Target, a Dipeptidylpeptidase IV N-terminal domain-containing protein from unclassified Spirochaetota (possibly one domain of it): MELDHPIYRNNEDSSAEREPVFSPDGSKCAFRYRDNGIWYVNVGDEVFGGYDWVQTPRFSDDSESFGFIYKKDGLTYLNINGKIFGGYQHFAFRFVETHRVVMVYEHEGDIYIDEL

Starting minibinder: HSRRRRVRVTILSLTIEREGRNVVIRFRALVEIAGKIYRVSARIVVSDRALADLSDPRRRLERLLSYAIQVLKELIIEAFETGRPEVSADVVIN

Backbone model:
Amino acid sequence: MELDHPIYRNNEDSSAEREPVFSPDGSKCAFRYRDNGIWYVNVGDEVFGGYDWVQTPRFSDDSESFGFIYKKDGLTYLNINGKIFGGYQHFAFRFVETHRVVMVYEHEGDIYIDEL
Amino acid sequence: HSRRRRVRVTILSLTIEREGRNVVIRFRALVEIAGKIYRVSARIVVSDRALADLSDPRRRLERLLSYAIQVLKELIIEAFETGRPEVSADVVIN
Repeated sequence: MELDHPIYRNNEDSSAEREPVFSPDGSKCAFRYRDNGIWYVNVGDEVFGGYDWVQTPRFSDDSESFGFIYKKDGLTYLNINGKIFGGYQHFAFRFVETHRVVMVYEHEGDIYIDEL
Repeated sequence: HSRRRRVRVTILSLTIEREGRNVVIRFRALVEIAGKIYRVSARIVVSDRALADLSDPRRRLERLLSYAIQVLKELIIEAFETGRPEVSADVVIN
């Protein structure tokens, strides 16, 4: 199990970390990087970012979707295919059964499990 | 409309102990979702390298607890999606 918690990766993740992840069909490449302390994600030709921290992106098993958790201004968000969910204290997600998105998050002191 | 369900977590045990060059986090918890109870557990081995940038014991503890929280959330997802009443993880962090 890989953990991308921002506190624990910053020192090993100098400004040029480029560990690409490929979609299962090999058609897309995604990676995170840091520039002047600001985090970004590249997915194919798209760039996302301006984040306080971001996890390494993930692809769905059918290669059609990407997703990643990021932090901005003390809250956590999920970006799935460019759509943003969140503003939560804690957030985790997984692609399930090729493309379903299941997430667990903490909101207003309670823990929830939810599906997109 | 959301398919959101509340999750209740009861920590049964949580230990953090040094074992050689590693710190090992072990926890067991009950997770209740929609009236069903799952037993989740984990063993998380954290190398000295993963903590090398922190000298403050409070910051080291916070980081270790963050690892446990992250693993717990992943186990909640796994338990719910598989329906298995007991799920566990054995995790190495370097």

All structures and binding changes here are computed predictions, not measurements.

## Variant 1

Q: Binder R4 lies against target Y112 and D114, and binder R49 forms a salt bridge with target E12. What do R4→M and R49→N do to predicted affinity?

A: They lower it, so the start remains the working design. The binder can no longer be placed reliably. Losing either positive charge could be responsible.

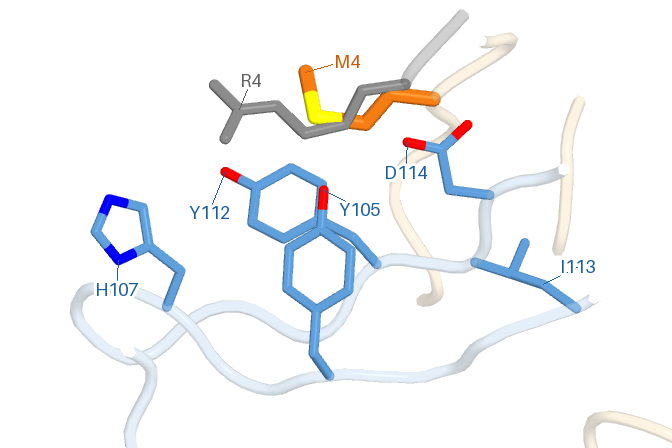
R4→M near target Y112 and D114, with the old side chain gray, the new one orange and target residues blue. These views use one predicted model apiece and draw its polar contacts as dashes; the description keeps to bonds found in a majority of the models.

## Variant 2

Q: Helix residue K73 touches target H90 and V104. Is K73→V a predicted gain-of-affinity substitution?

A: Yes, a large one, and it enters the working design. Valine meets target F91, A92 and V104, a nonpolar patch that probably suits a compact hydrophobic group better than a long, charged one.

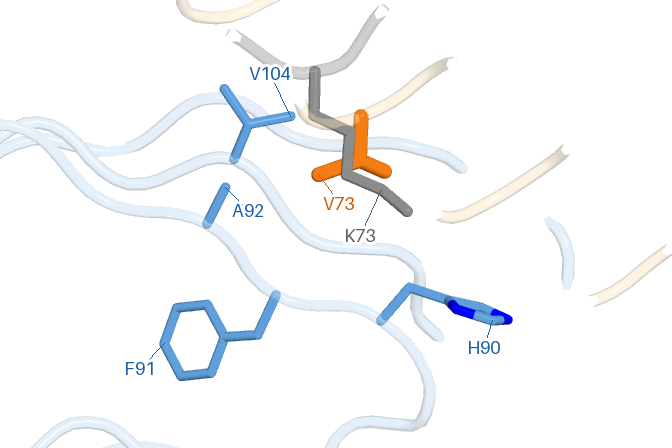
K73→V with target H90, F91, A92 and V104.

## Variant 3

Q: Binder R6 touches target Y112 and forms a salt bridge with D110. What would you expect from R6→K?

A: Expect roughly unchanged binding; R6 stays. Lysine preserves the positive charge and the same contacts.

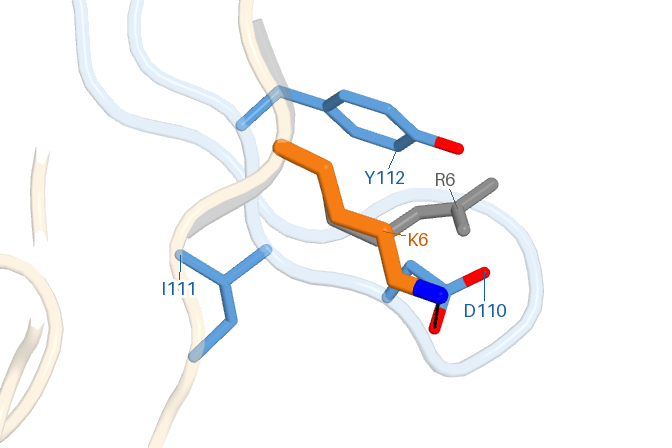
R6→K with target D110 and Y112.

## Variant 4

Q: V7, in the binder's first strand, contacts target I111, Y112 and I113, with backbone hydrogen bonding to I111. Does V7→Y push predicted affinity up or down?

A: Sharply down, so V7 stays. Tyrosine still touches target I111 and I113 but loses the backbone bond. Its bulk probably disrupts the strand pairing.

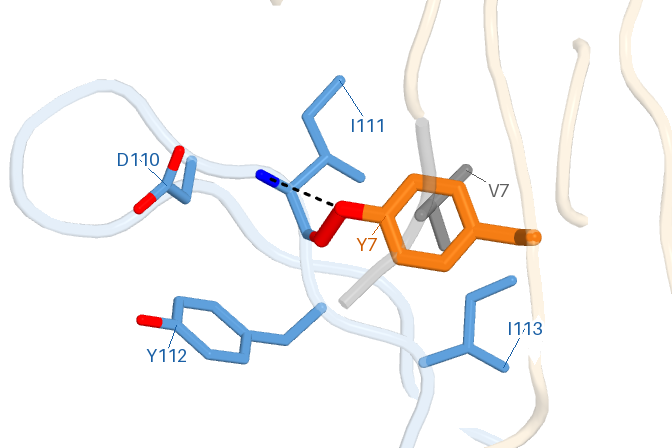
V7→Y with target I111, Y112 and I113.

## Variant 5

Q: Binder R6 contacts target D110 and Y112, and binder F80 contacts target V102 and I113. With R6→W and F80→V, is the binder predicted to hold on as well?

A: Yes, about as well; neither is kept. Tryptophan hydrogen-bonds to target D110 and still touches Y112, while valine retains I113. The salt bridge appears dispensable.

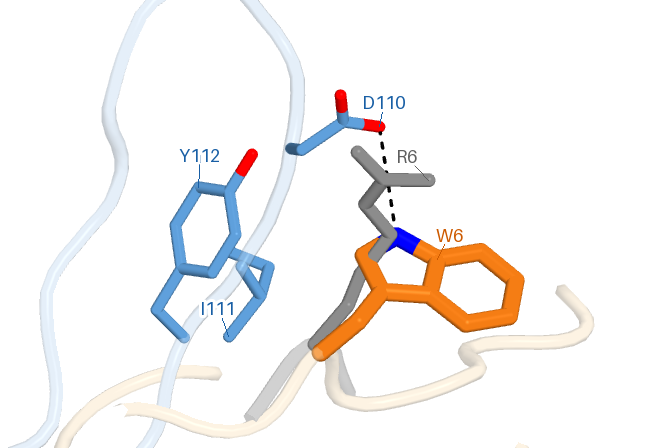
R6→W with target D110 and Y112.

## Variant 6

Q: Binder I33 touches target I113, and binder E81 forms a salt bridge with target R94. Would you expect I33→Y with E81→R to destabilise the complex?

A: No, predicted stability is about the same, and neither is adopted. Tyrosine keeps the contact. Arginine brings like charge near target R94, and the contacts do not explain why this is tolerated.

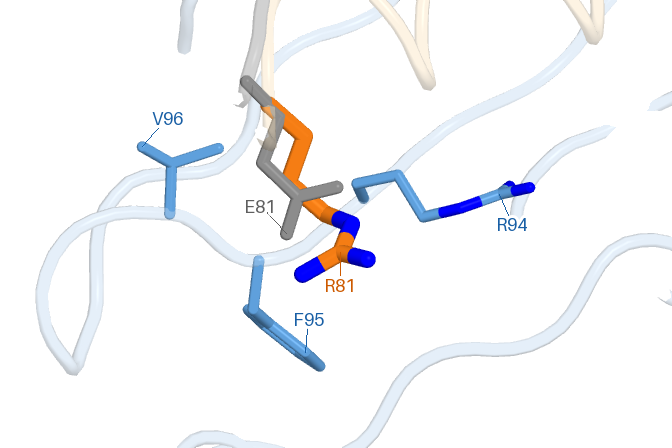
E81→R with target R94 and V96.

## Variant 7

Q: Binder R4 contacts target Y112 and D114, while binder E74 touches target L3 and pairs with R94. What do R4→K and E74→I do to predicted affinity?

A: They lower it greatly and are discarded. Lysine keeps a backbone hydrogen bond to target D114 but lies less closely against it. Isoleucine touches target L3, I7, Y8 and R94 but cannot form the salt bridge. Either loss may matter.

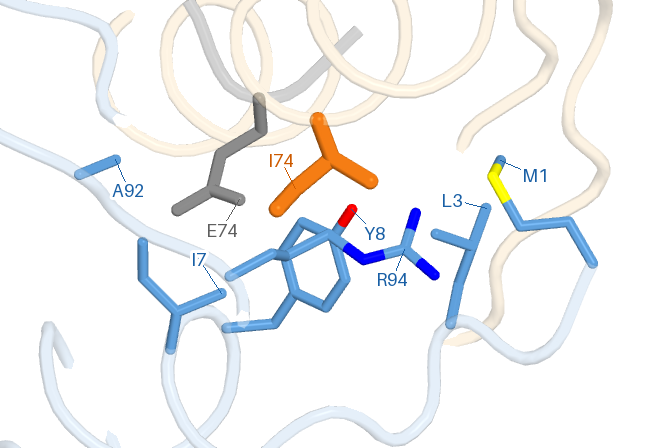
E74→I with target L3, I7, Y8 and R94.

## Variant 8

Q: Binder R5 touches target I113 and pairs with its backbone; binder I77 covers target A92–R94 and V102–V104. Are R5→Y and I77→L predicted to gain affinity?

A: Yes, and both join the working design. Tyrosine adds packing and a hydrogen bond with target E115, while leucine keeps the same neighbours except M103. Binder R3 and R4 also gain polar contacts, suggesting firmer strand pairing, though neither substitution is tested alone.

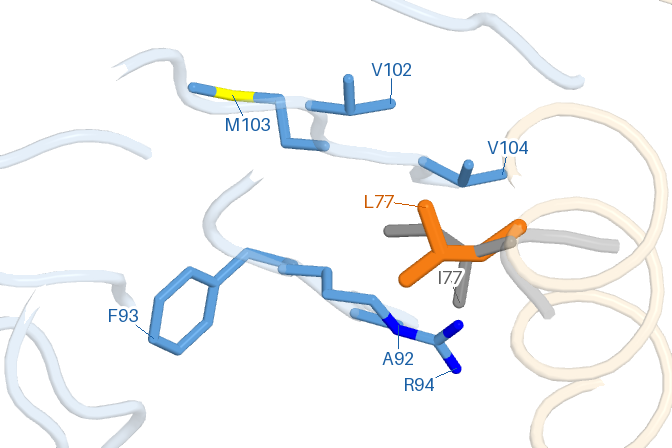
I77→L with target A92, F93, R94, V102 and V104.

## Variant 9

Q: Binder E74 now touches target M1 and hydrogen-bonds to Y8. What would you expect from E74→R?

A: Expect much weaker binding; E74 stays. The binder shifts, arginine pairs with target D13, and binder Y67 and Q70 lose target Y8. Glutamate probably helps seat the helix there.

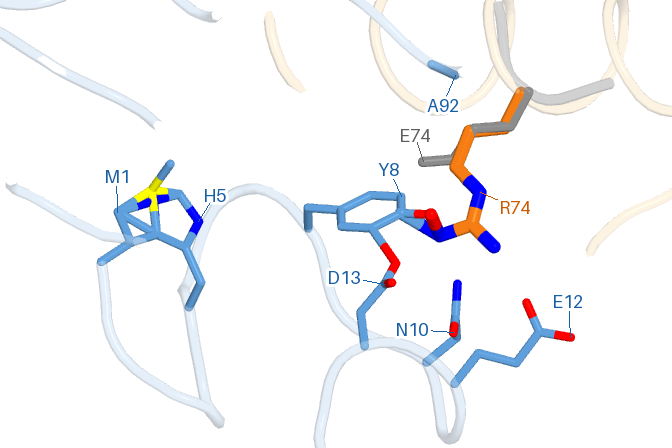
E74→R with target M1, Y8 and D13.

## Variant 10

Q: Binder V73 rests against target F91 and V104, while binder E78 grazes target R94. Do V73→A and E78→Q push predicted affinity up or down?

A: Far down, and both are dropped. Alanine only skims target A92 and V104, and glutamine brushes M1. Binder S66 also loses its hydrogen bonding to target H90. An underfilled patch is plausible, but the lost charge may contribute.

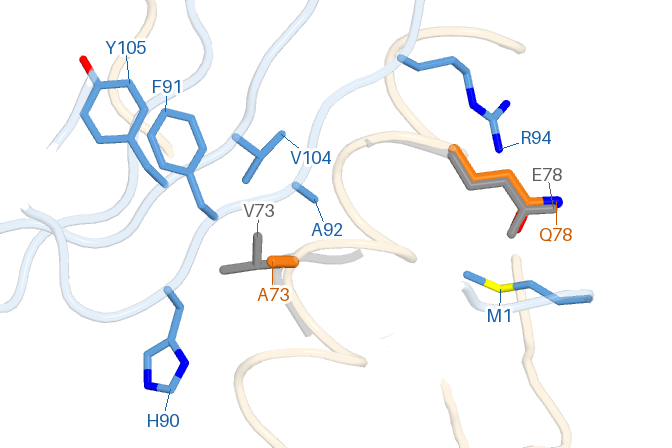
V73→A and E78→Q with target M1, F91, A92, R94 and V104.

## Variant 11

Q: Binder I69 touches target H90, and binder L72 just reaches target I111. With I69→V and L72→F, is the predicted hold as good?

A: Yes, about equal, so neither is kept. Valine retains target H90, and phenylalanine meets I111 more fully. These positions seem tolerant of size changes.

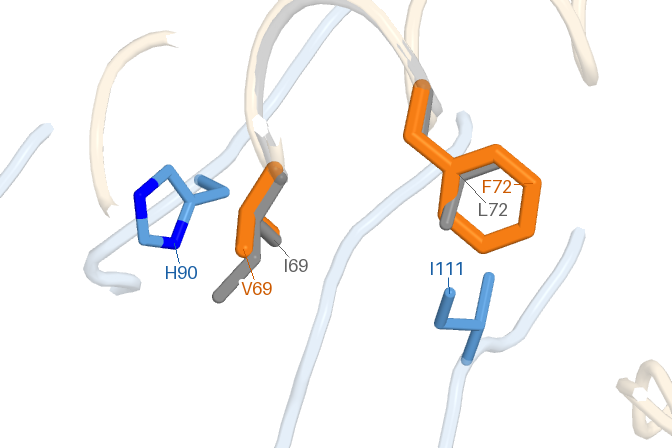
I69→V and L72→F with target H90 and I111.

## Variant 12

Q: Binder A50 has a backbone hydrogen bond with target N10, and binder E74 contacts target M1 and Y8. Would you expect A50→D with E74→R to destabilise the complex?

A: Yes, severe destabilisation is predicted, and both are rejected. Aspartate grazes target R9, while arginine touches L3 instead of Y8. E74→R alone already fares badly, so it could account for this.

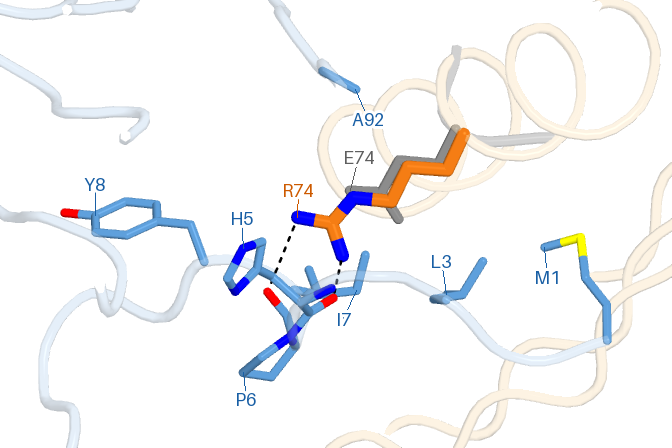
E74→R with target M1, L3 and Y8.

## Variant 13

Q: Binder V73 contacts target F91 and V104; binder N94 brushes target N10 and N11. What do V73→F and N94→Q do to predicted affinity?

A: They lower it and are set aside. Phenylalanine additionally reaches target H90, A92, Y105 and I111, and glutamine skims E12, but binder R4 and Y5 lose polar contacts. The ring may be too large to leave the strand undisturbed.

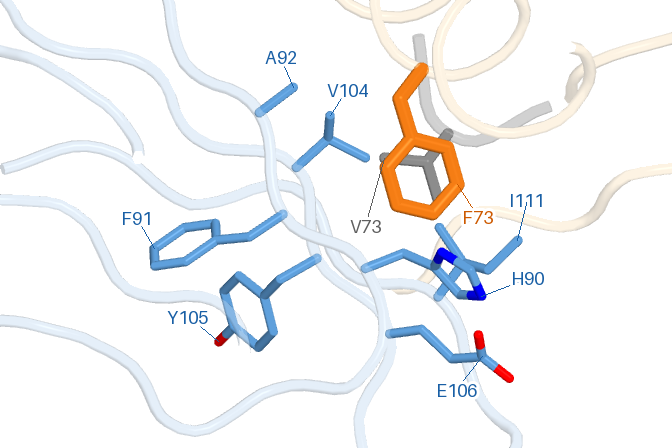
V73→F with target H90, F91, A92, V104, Y105 and I111.

## Variant 14

Q: Binder Y67 lies against target Y8, and binder V73 against target F91 and V104. Are Y67→W and V73→A predicted to gain affinity?

A: No, predicted affinity falls steeply; neither is kept. Tryptophan makes only faint contact with target Y8, as does alanine with V104. Both variants carrying V73→A lose the bonding between binder S66 and target H90, hinting that alanine seats the helix poorly.

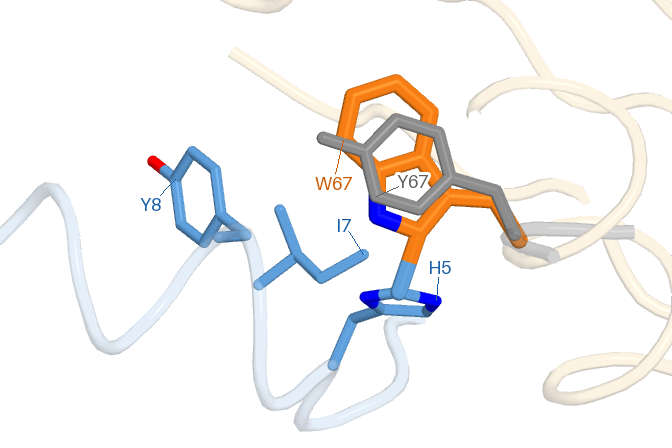
Y67→W with target H5, I7 and Y8.

## Variant 15

Q: Binder Y5 contacts target I113 and E115. Binder Q70 sits among target H5, I7, Y8 and H90, hydrogen-bonding to H5 and the F91 backbone. What would you expect from Y5→N with Q70→Y?

A: Expect far weaker binding; both are dropped. Asparagine keeps only the backbone pairing with target I113, and the new tyrosine turns toward target L3, D4 and H5. Strand and helix both lose contacts, so either could be responsible.

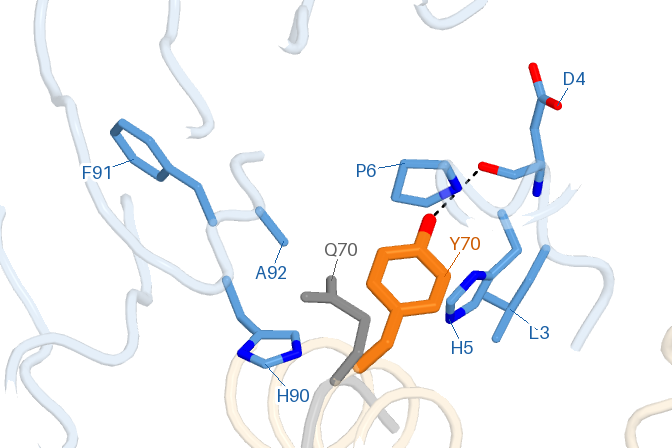
Q70→Y with target L3, D4, H5, H90 and F91.

## Variant 16

Q: Binder S2, in a terminal loop, touches target L116. Does S2→M push predicted affinity up or down?

A: Neither, it seems, and S2 stays. Methionine also reaches target D114, but contact at this edge probably adds little.

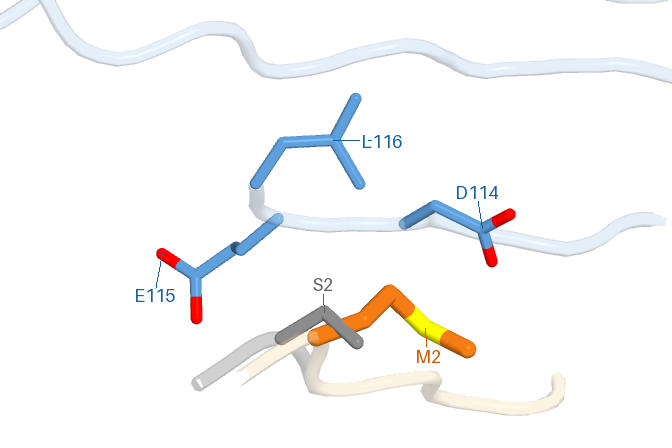
S2→M with target D114 and L116.

## Variant 17

Q: Binder L72 grazes target I111, and binder V73 contacts target F91 and V104. With L72→V and V73→I, is the binder predicted to hold on as well?

A: Yes, about as well; the working design stands. V72 has no lasting contact, while isoleucine adds target A92, Y105 and I111. A slightly larger branched side chain apparently fits.

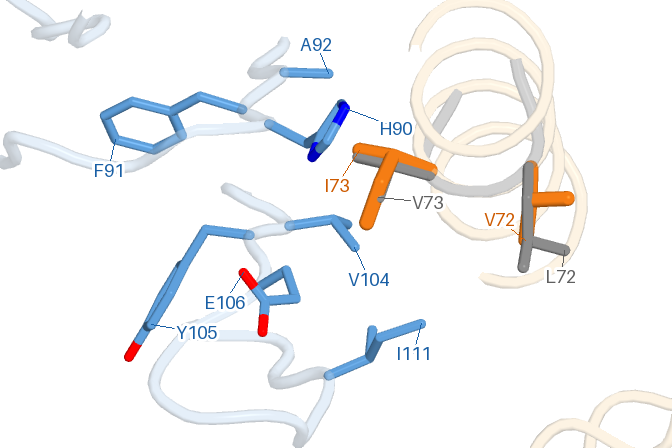
L72→V and V73→I with target F91, A92, V104, Y105 and I111.

## Variant 18

Q: Binder R4 touches target Y112, hydrogen-bonds to Y105 and forms a salt bridge with D114. Binder L75 touches target M1. Would you expect R4→E with L75→P to destabilise the complex?

A: Yes, heavily, in the prediction; both are discarded. No dependable binding arrangement emerges. Glutamate could repel target D114, and proline could break the binder's helix.

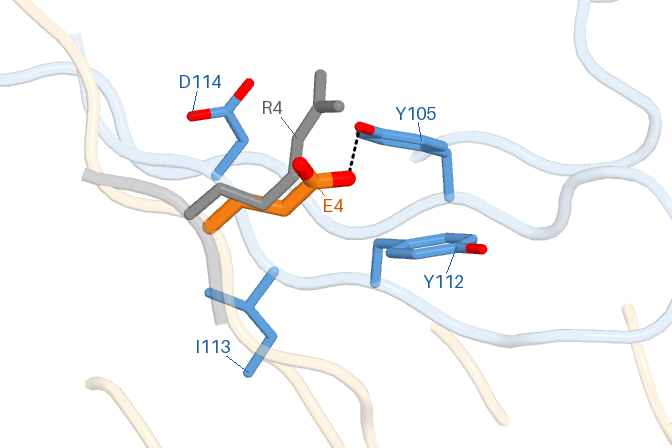
R4→E with target Y105, Y112 and D114.

## Variant 19

Q: Binder I69 touches target H90, and binder E81 touches target V96. What do I69→R and E81→V do to predicted affinity?

A: They raise it, and both are kept. Arginine retains target H90 and adds a salt bridge with E106. Valine meets target V96 and V102, and binder E78 now pairs with target R94. Charge pairing and nonpolar packing may both help.

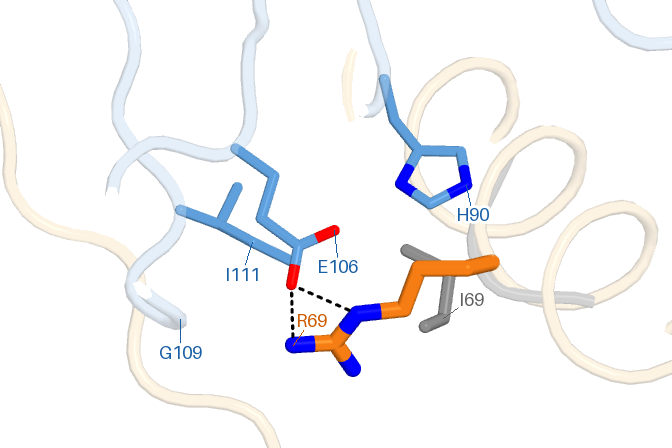
I69→R with target H90 and E106.

## What the predictions favor

The best design carries R5→Y, I69→R, K73→V, I77→L and E81→V, and is predicted to bind far better than the start, with a confidently modelled interface.

Final sequence: HSRRYRVRVTILSLTIEREGRNVVIRFRALVEIAGKIYRVSARIVVSDRALADLSDPRRRLERLLSYARQVLVELILEAFVTGRPEVSADVVIN

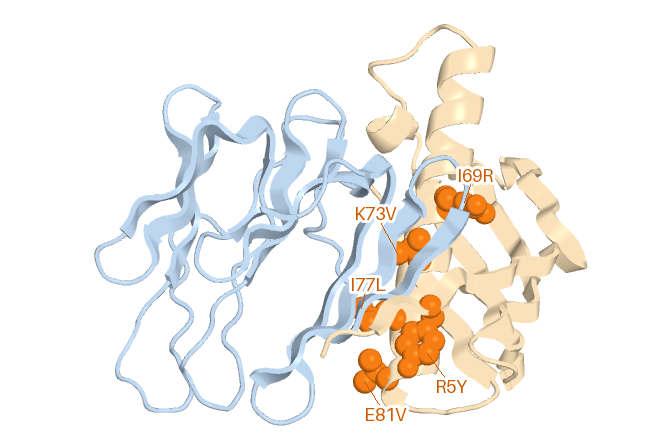
The final complex, target pale blue and binder pale orange, with side chains changed from the start as orange spheres.

The predictions favor a binder strand paired with target I111–E115, alongside a helix covering the nonpolar patch around target F91, A92, V102 and V104. The clearest preference is a medium, branched hydrophobic residue at binder 73: valine or isoleucine. Lysine does much worse there, and alanine and phenylalanine appear only in variants with weaker predicted binding. Binder L77 and V81 extend this nonpolar face.

On the strand, the predictions favor compact V7 and, on evidence from paired substitutions, R4 near target D114 and Y5 near target E115. On the helix, they favor E74 bonding to target Y8 and, less certainly, Q70 bridging target H5 and F91, and R69 facing target E106. Binder positions 2, 6 and 72 look tolerant. The predictions argue against tyrosine at binder 7 and arginine at 74, and probably against a negative charge at 4 or proline within the helix.